Researcher: What surface of charged multivesicular body protein 1b from Schistosoma does this 69-residue minibinder cover?

The target is MEKQIFGLKFAAKQMQRCAIRCNKDEVESKNKLKAAIKKGDHEGARIHAENAIRHKHTATSYLRLAARIDAVVSRVQTAMTTKNFTKSIMTVVNCMENAAKSMDMEKVSCLMDKFEREFDNMDIQSKVCLVIYVGFT

The starting binder is SELARVIAQVKAQAGATYRVEDAIQDTFEGPDPGSDDALDRQERLFPENDRAMAELNRLLDRLAAVLSQ

Predicted starting complex, target first:
């Protein structure tokens, strides 16, 4: 899991680098456009304008993909954290079910107190939402 | 009893939530986790995970309320 997350984070950074190269190509195309206008070369100017637009759209596409990958990585990391909590909940709830079947209500209450201590300051939904929001910012 | 019913509901929902979390993990441990298809599956699973977590939290609050009676 950690290697796949690192690989995707690296891929997102490579997309950002590709966007930087495309921005440089856009600037170069704009400079060629300016030179073509000064010469009165209207057909050359049109071609350079089209190239500048294409480079800008390609850069935007790279940045959108990088942002999408970053968002997914952040959510997967959150899901793996909450999976550990969910596994703990399943273990405790199985014990509660058995205790309730045995009419051991003191044990049921003790197990519930253990739950509350582990999650005292935050419910699972709030933790999930917080990590997702941090991942987007 | 109400307590036994709520415990059973929490158990069932924890299992359902764990299965969604497992499905998310599988999209990363499977082939080509950065592909458009993998990203699309992951993006569809995240709302399911959010709904499952919200229901689990609601049932845990319900269990606490029942035990406080």
């Amino acid at each position: 899991m950690e290697k796949q997350i690192f690989g995707l984070k690296f891929a997102a950074k490579q997309m950002q680098r590709c966007a930087i190269r495309c921005n440089k190509d856009e600037v170069e195309s704009k400079n060629k456009l300016k030179a073509a206008i000064k010469k009165g070369d209207h057909e050359g100017a049109r071609i350079h304008a089209e190239n500048a637009i294409r480079h800008k759209h390609t850069a935007t596409s790279y940045l959108r993909l990088a942002a999408r990958i970053d968002a997914v990585v952040s959510r997967v990391q959150t899901a793996m954290t909450t999976k550990n909590f969910t596994k703990s909940i399943m273990t405790v709830v199985n014990c509660m079910e058995n205790a309730a079947k045995s009419m051991d209500m003191e044990k049921v209450s003790c197990l519930m107190d253990k739950f509350e201590r582990e999650f005292d300051n935050m419910d699972i939904q709030s933790k999930v939402c917080l990590v997702i929001y941090v991942g987007f910012t | 009893s109400e307590l036994a019913r709520v415990i059973a509901q929490v158990k069932a929902q924890a299992g359902a939530t764990y299965r969604v979390e497992d499905a998310i993990q599988d999209t990363f441990e499977g082939p080509d986790p950065g592909s458009d298809d993998a990203l699309d599956r992951q993006e569809r699973l995240f709302p399911e995970n959010d709904r499952a977590m919200a229901e689990l939290n609601r049932l845990l609050d319900r269990l606490a309320a029942v035990l406080s009676q």

Modeller: Its two helices cover a long, mostly helical surface. Target Val72, Val76, Met90, Val93 and Met112 offer nonpolar patches, while Arg68, Lys83 and Glu97 offer charges. All structures and outcomes here are computed, not measured.

Researcher: Taking the start as the incumbent, is the first step, E29F, a gain, a loss or neutral?

Modeller: A predicted loss. Binder Glu29 rests against target Met1, and the phenylalanine also reaches target Gln4. However, binder Phe28 loses Met1 and binder Phe46 loses target Val76, so the ring may disturb neighbouring packing.

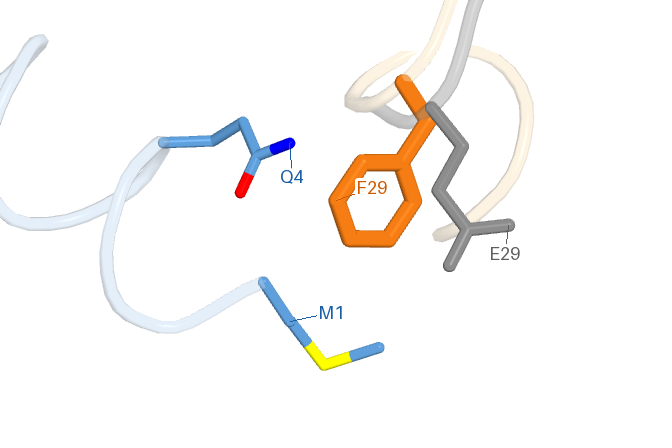
E29F beside target Met1 and Gln4, with the old side chain gray, the new one orange and target residues blue. These views use one predicted model apiece and draw its polar contacts as dashes; the description keeps to bonds found in a majority of the models.

Researcher: Does E21V+F28Y weaken or strengthen the grip?

Modeller: It is predicted to weaken it greatly. Binder Glu21 hydrogen-bonds to target Thr82 and Thr86, and binder Phe28 sits among target Met1, Ile5, Leu8, Val72 and Val76. Valine cannot make those bonds, and tyrosine brings a hydroxyl to a greasy patch. Either could matter, but the variant has no reliable pose to inspect.

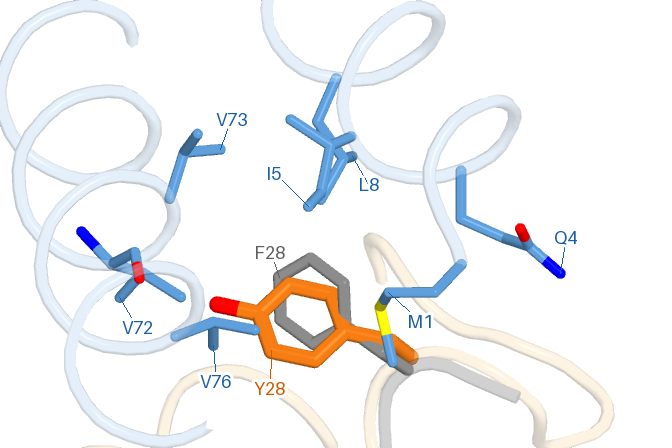
F28Y laid onto the earlier pose, among target residues including Ile5, Leu8 and Val76.

Researcher: What is the expected effect of A4Q+E21Q?

Modeller: It is expected to enhance binding, and becomes the incumbent. Binder Gln21 keeps the hydrogen bonds to target Thr82 and Thr86, so they need no negative charge. Binder Gln4 grazes target Ala100 and Lys101, where alanine had no steady contact. Neither replacement can be credited separately.

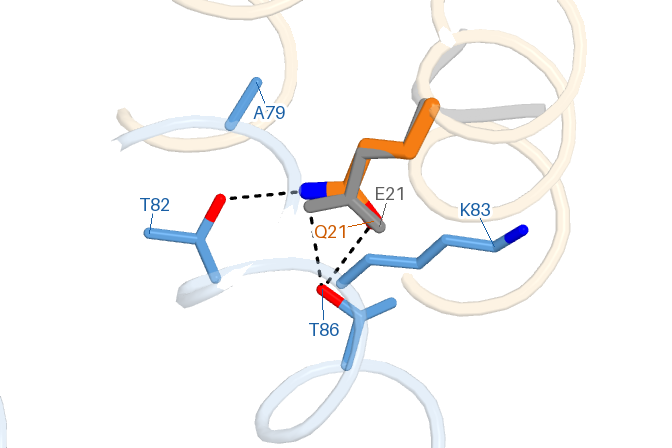
E21Q with target Ala79, Thr82, Lys83 and Thr86.

Researcher: Would T17S beat the incumbent?

Modeller: Probably not; they are predicted to be even, so the incumbent stays. Without threonine's methyl group, binder Ser17 only brushes target Thr86, and binder Gln21 loses its bond to target Thr82. Both contacts seem dispensable here.

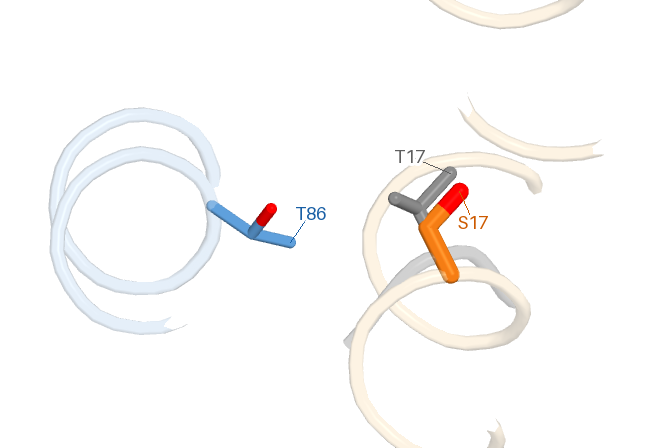
T17S beside target Thr86.

Researcher: Does K11R+L60F retain less affinity than the incumbent?

Modeller: No, predicted affinity is about the same, and the pair is left behind. Binder Arg11 preserves lysine's salt bridge to target Glu97 but drops its hydrogen bond to Asn94. Binder Phe60 extends from leucine's contact with target Phe119 to Met112, Phe115 and Glu116, without net benefit.

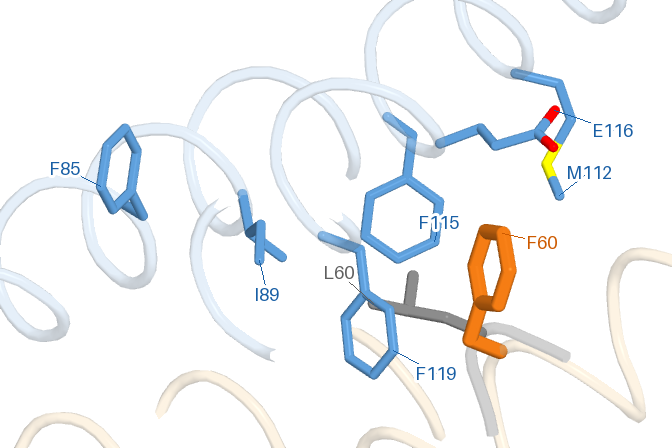
L60F near target Met112, Phe115, Glu116 and Phe119.

Researcher: How would you label L39R+F46V?

Modeller: A large predicted loss. Binder Leu39 lies against target Arg68, Ile69 and Val72; arginine gives that up and puts a positive charge near Arg68. Shrinking binder Phe46 to valine keeps target Arg75 but loses Val72 and Val76. Repulsion and lost packing may both contribute.

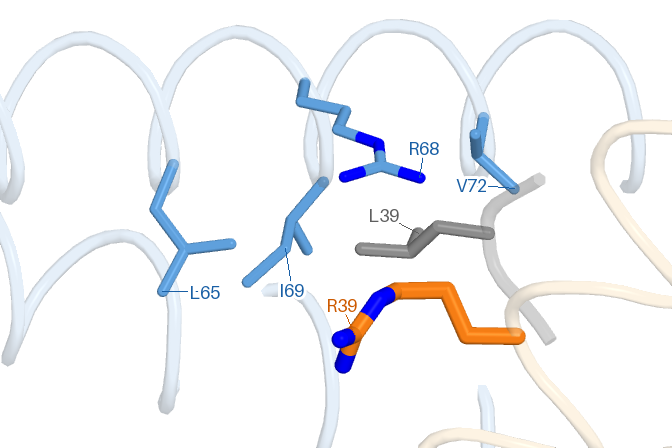
L39R near target Leu65, Arg68, Ile69 and Val72.

Researcher: Does Y18F loosen or tighten the grip?

Modeller: Neither; the predicted grip is essentially unchanged, and binder Tyr18 stays. Both rings lie against target Lys83, Thr86, Lys87 and Met90, suggesting that the hydroxyl adds little.

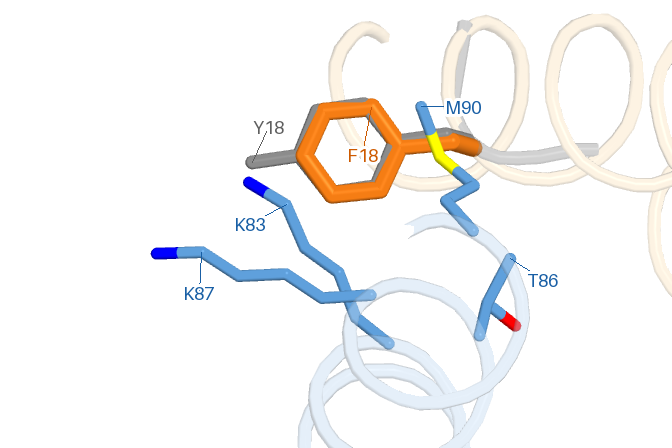
Y18F against target Lys83, Thr86, Lys87 and Met90.

Researcher: What should Q42M do to binding?

Modeller: It is expected to improve it, giving a new incumbent. Binder Met42 touches target Val72 just as glutamine does, but a nonpolar side chain probably suits valine better than an amide, which prefers water or a bonding partner. Nearby, binder Phe28 trades target Val72 for Gln4 and Ile5.

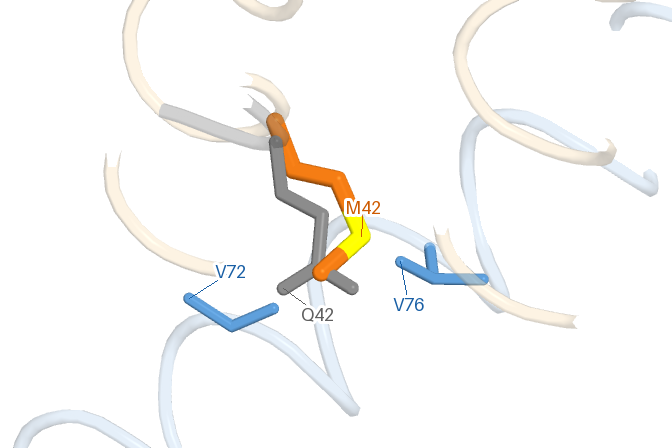
Q42M beside target Val72 and Val76.

Researcher: Would an L67F variant outdo the incumbent?

Modeller: Probably not; the prediction is a tie, and it is set aside. Binder Leu67 touches target Met112, and phenylalanine adds Val108 and Ser109. Binder Leu3 meanwhile loses target Met105, which may offset the extra reach.

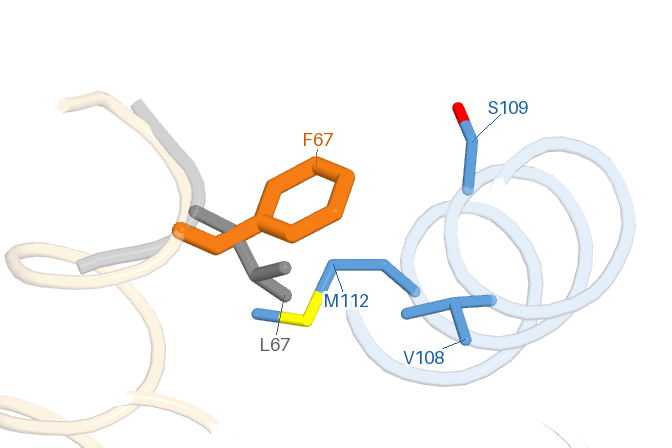
L67F with target Val108, Ser109 and Met112.

Researcher: Does F28Q hold less affinity?

Modeller: No, about the same in the prediction, and the incumbent stands. Binder Gln28 gives up the ring's contact with target Met1, but still lies against Ile5, Leu8 and Val76 and hydrogen-bonds to the backbone of Gln4. An aromatic ring is apparently not essential here.

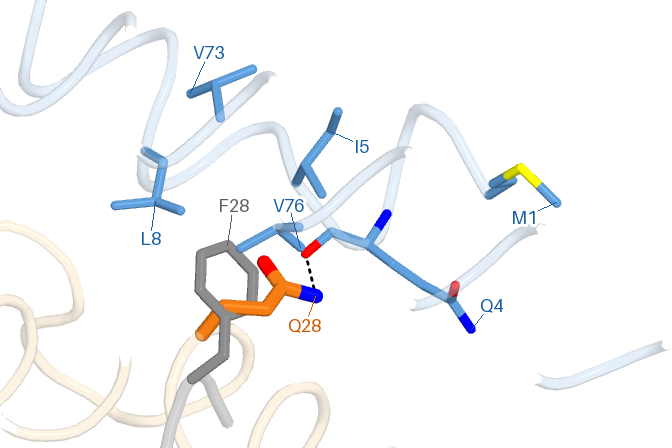
F28Q among target residues including Gln4, Ile5, Leu8 and Val76.

Researcher: Is A14N a gain, a loss or neutral?

Modeller: Predicted neutral, so it is not kept. Binder Ala14 skims target Thr86, Ile89 and Met90. Asparagine fits more closely and bonds to the Thr86 backbone, but binder Leu56 and Leu60 lose Ile89, perhaps cancelling the benefit.

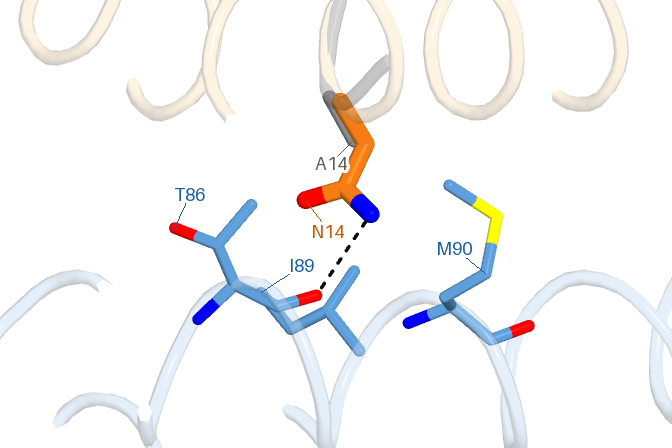
A14N near target Thr86, Ile89 and Met90.

Researcher: Does T27I+M42R strengthen or weaken the hold?

Modeller: The modelled hold is far weaker. Binder position 27 has no steady target contact either way. Binder Arg42 still touches target Val72, but puts a charge where methionine suits the nonpolar surface. That is the likelier cause, though the pairing leaves it unproven.

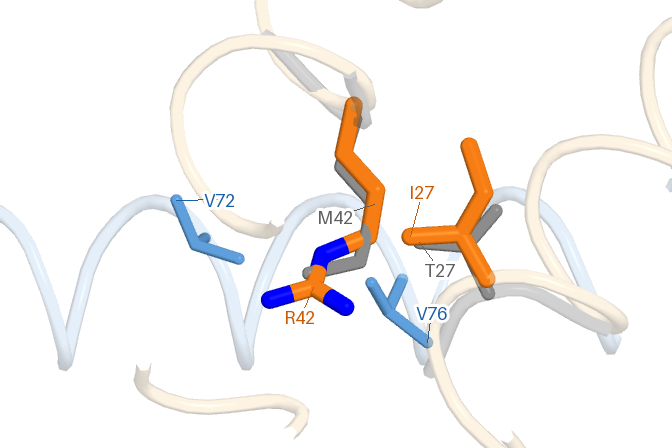
M42R and T27I, with target Val72 and Val76.

Researcher: What effect do you expect from L3V+A14R?

Modeller: Greatly diminished predicted binding. Binder Val3 loses leucine's contact with target Met105, and binder Arg14 finds no steady partner. The pose shifts, with binder Val10 and Lys11 leaving target Val93. Arginine may be too large for a site that accepts alanine or asparagine, although the shorter Val3 could contribute.

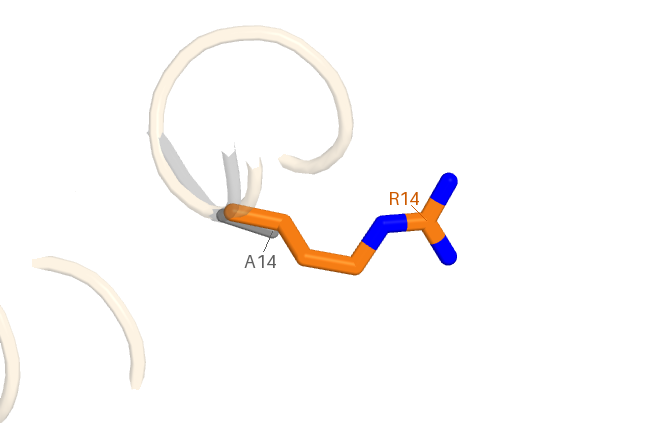
A14R with the old binder laid onto the new pose, and no target residue near enough to draw.

Researcher: Could F28H+G34H+E43D beat the incumbent?

Modeller: Probably not; it is predicted to fall far short. Binder His28 keeps phenylalanine's partners, and binder His34, in the loop, reaches target Leu8 and Ile69. Binder Asp43 keeps the salt bridge to target Arg68 but loses glutamate's packing against Arg68 and Val72. These modest changes do not explain so large a drop.

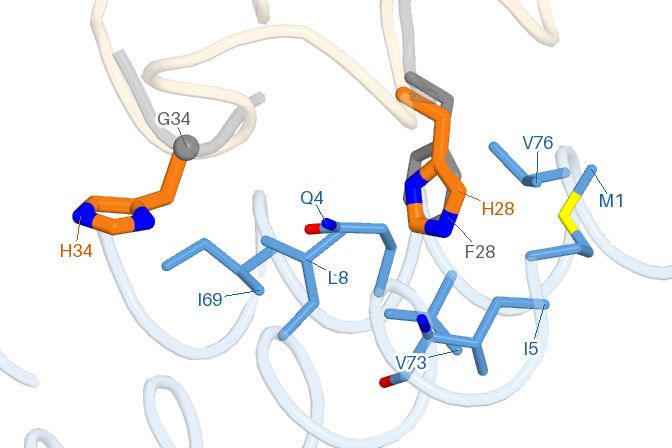
F28H and G34H near target residues including Ile5, Leu8, Ile69 and Val76.

Researcher: Does I7V+D22Q retain less affinity?

Modeller: No, the computed result is level, and neither is carried forward. Binder Val7 keeps isoleucine's contacts with target Met96 and Glu97 and adds Ala100. Binder Gln22 exchanges aspartate's salt bridge to target Lys83 for a hydrogen bond, so that charge pair seems replaceable in this combination.

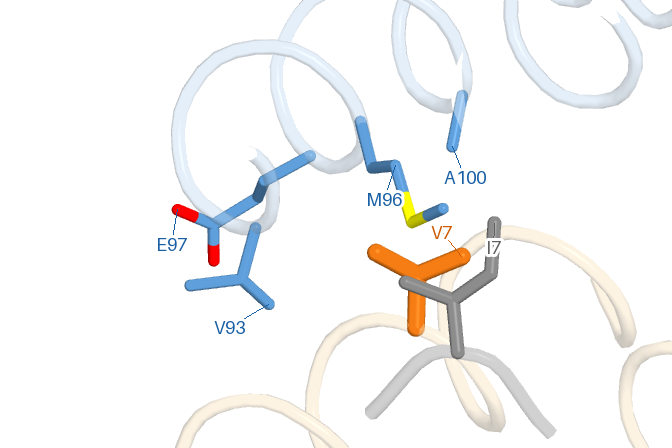
I7V with target Val93, Met96, Glu97 and Ala100.

Researcher: Which label fits A16K+L60A+L67F?

Modeller: A predicted gain, and it becomes the incumbent. Binder position 16 has no steady target contact before or after. Binder Ala60 touches target Phe115 and Phe119, where leucine touches Ile89 and Phe115, and binder Phe67 again adds target Val108 and Ser109. Binder Val10 also reaches Phe115. Since L67F alone is neutral, the benefit seems to need one or both companions; perhaps alanine lets the helices settle differently.

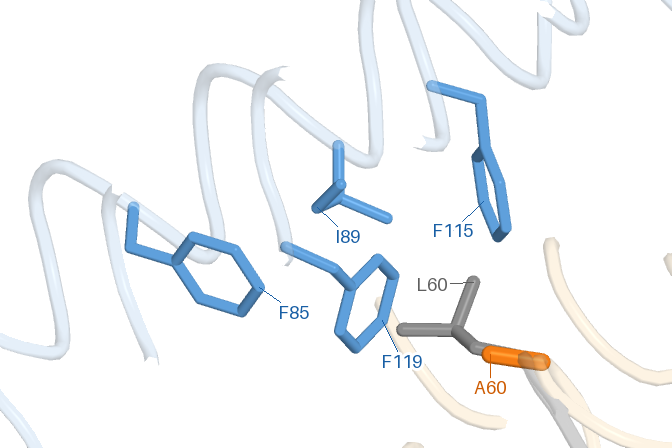
L60A near target Phe85, Ile89, Phe115 and Phe119.

Researcher: Does Y18F+E43R weaken or strengthen the grip?

Modeller: It weakens the predicted grip. Binder Phe18 keeps tyrosine's contacts, and that replacement is neutral alone in an earlier step. Suspicion therefore falls on binder Arg43, which turns a salt bridge with target Arg68 into a meeting of like charges.

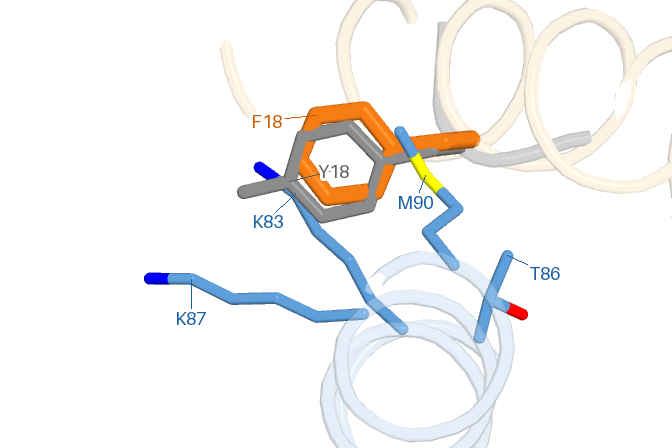
Y18F beside target Lys83, Thr86, Lys87 and Met90.

Researcher: What is the expected effect of F46K?

Modeller: It is expected to diminish binding. Binder Phe46 covers target Val72, Arg75 and Val76, whereas lysine touches only Arg75. As with valine at this position, leaving the target's valines less covered is the probable cost.

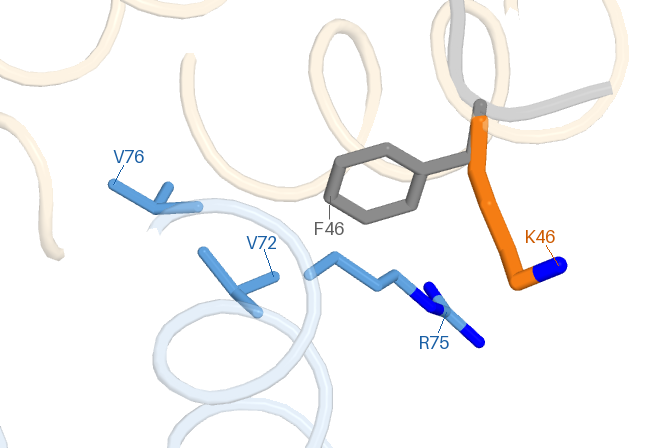
F46K with target Val72, Arg75 and Val76.

Researcher: Would V10I+F46Y beat the incumbent?

Modeller: Probably not; it falls short in the prediction. Binder Ile10 keeps valine's contacts with target Val93 and Phe115. Binder Tyr46 hydrogen-bonds to the backbone of target Val72 and Val76 but no longer packs against Val76. That echoes the other replacements at 46, though V10I may share responsibility.

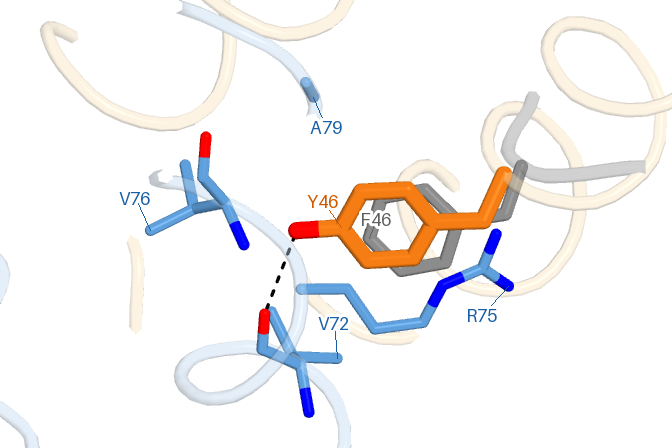
F46Y near target Val72, Arg75, Val76 and Ala79.

Researcher: Which design is best overall?

Modeller: The one carrying A4Q+A16K+E21Q+Q42M+L60A+L67F. It is predicted to bind far better than the start, with a confidently modelled interface.

Its sequence is SELQRVIAQVKAQAGKTYRVQDAIQDTFEGPDPGSDDALDRMERLFPENDRAMAELNRLADRLAAVFSQ

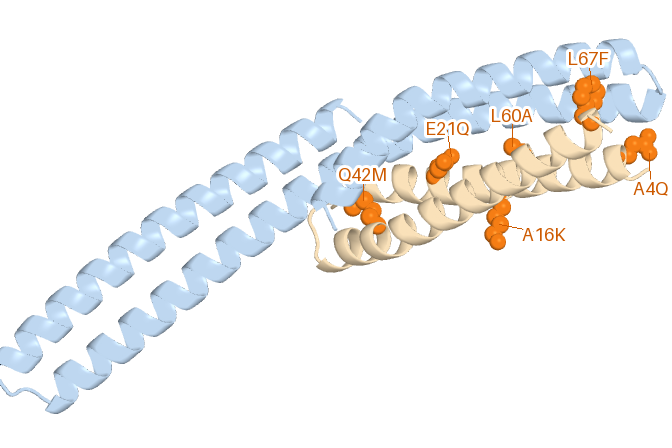
The final complex, with the target pale blue, the binder pale orange and side chains that differ from the start as orange spheres.

Researcher: What does this target want from a binder?

Modeller: The predictions favor nonpolar cover around target Val72 and Val76, from binder Leu39, Met42 and especially Phe46. They favor acidic residues facing target Arg68, as binder Asp36, Asp40 and Glu43 do. Along the first helix, they favor a hydrogen-bonding side chain at binder 21 for target Thr86, a ring at 18 against target Met90, and a positive charge at 11 for target Glu97. Binder 28 accepts phenylalanine or glutamine, while Ala60 and Phe67, near target Phe115 and Met112, are favored as a set with Lys16.

They disfavor phenylalanine at binder 29 and every tested substitute for Phe46. Arginine at binder 14, 39, 42 or 43 also looks best avoided, though each appears only alongside another replacement.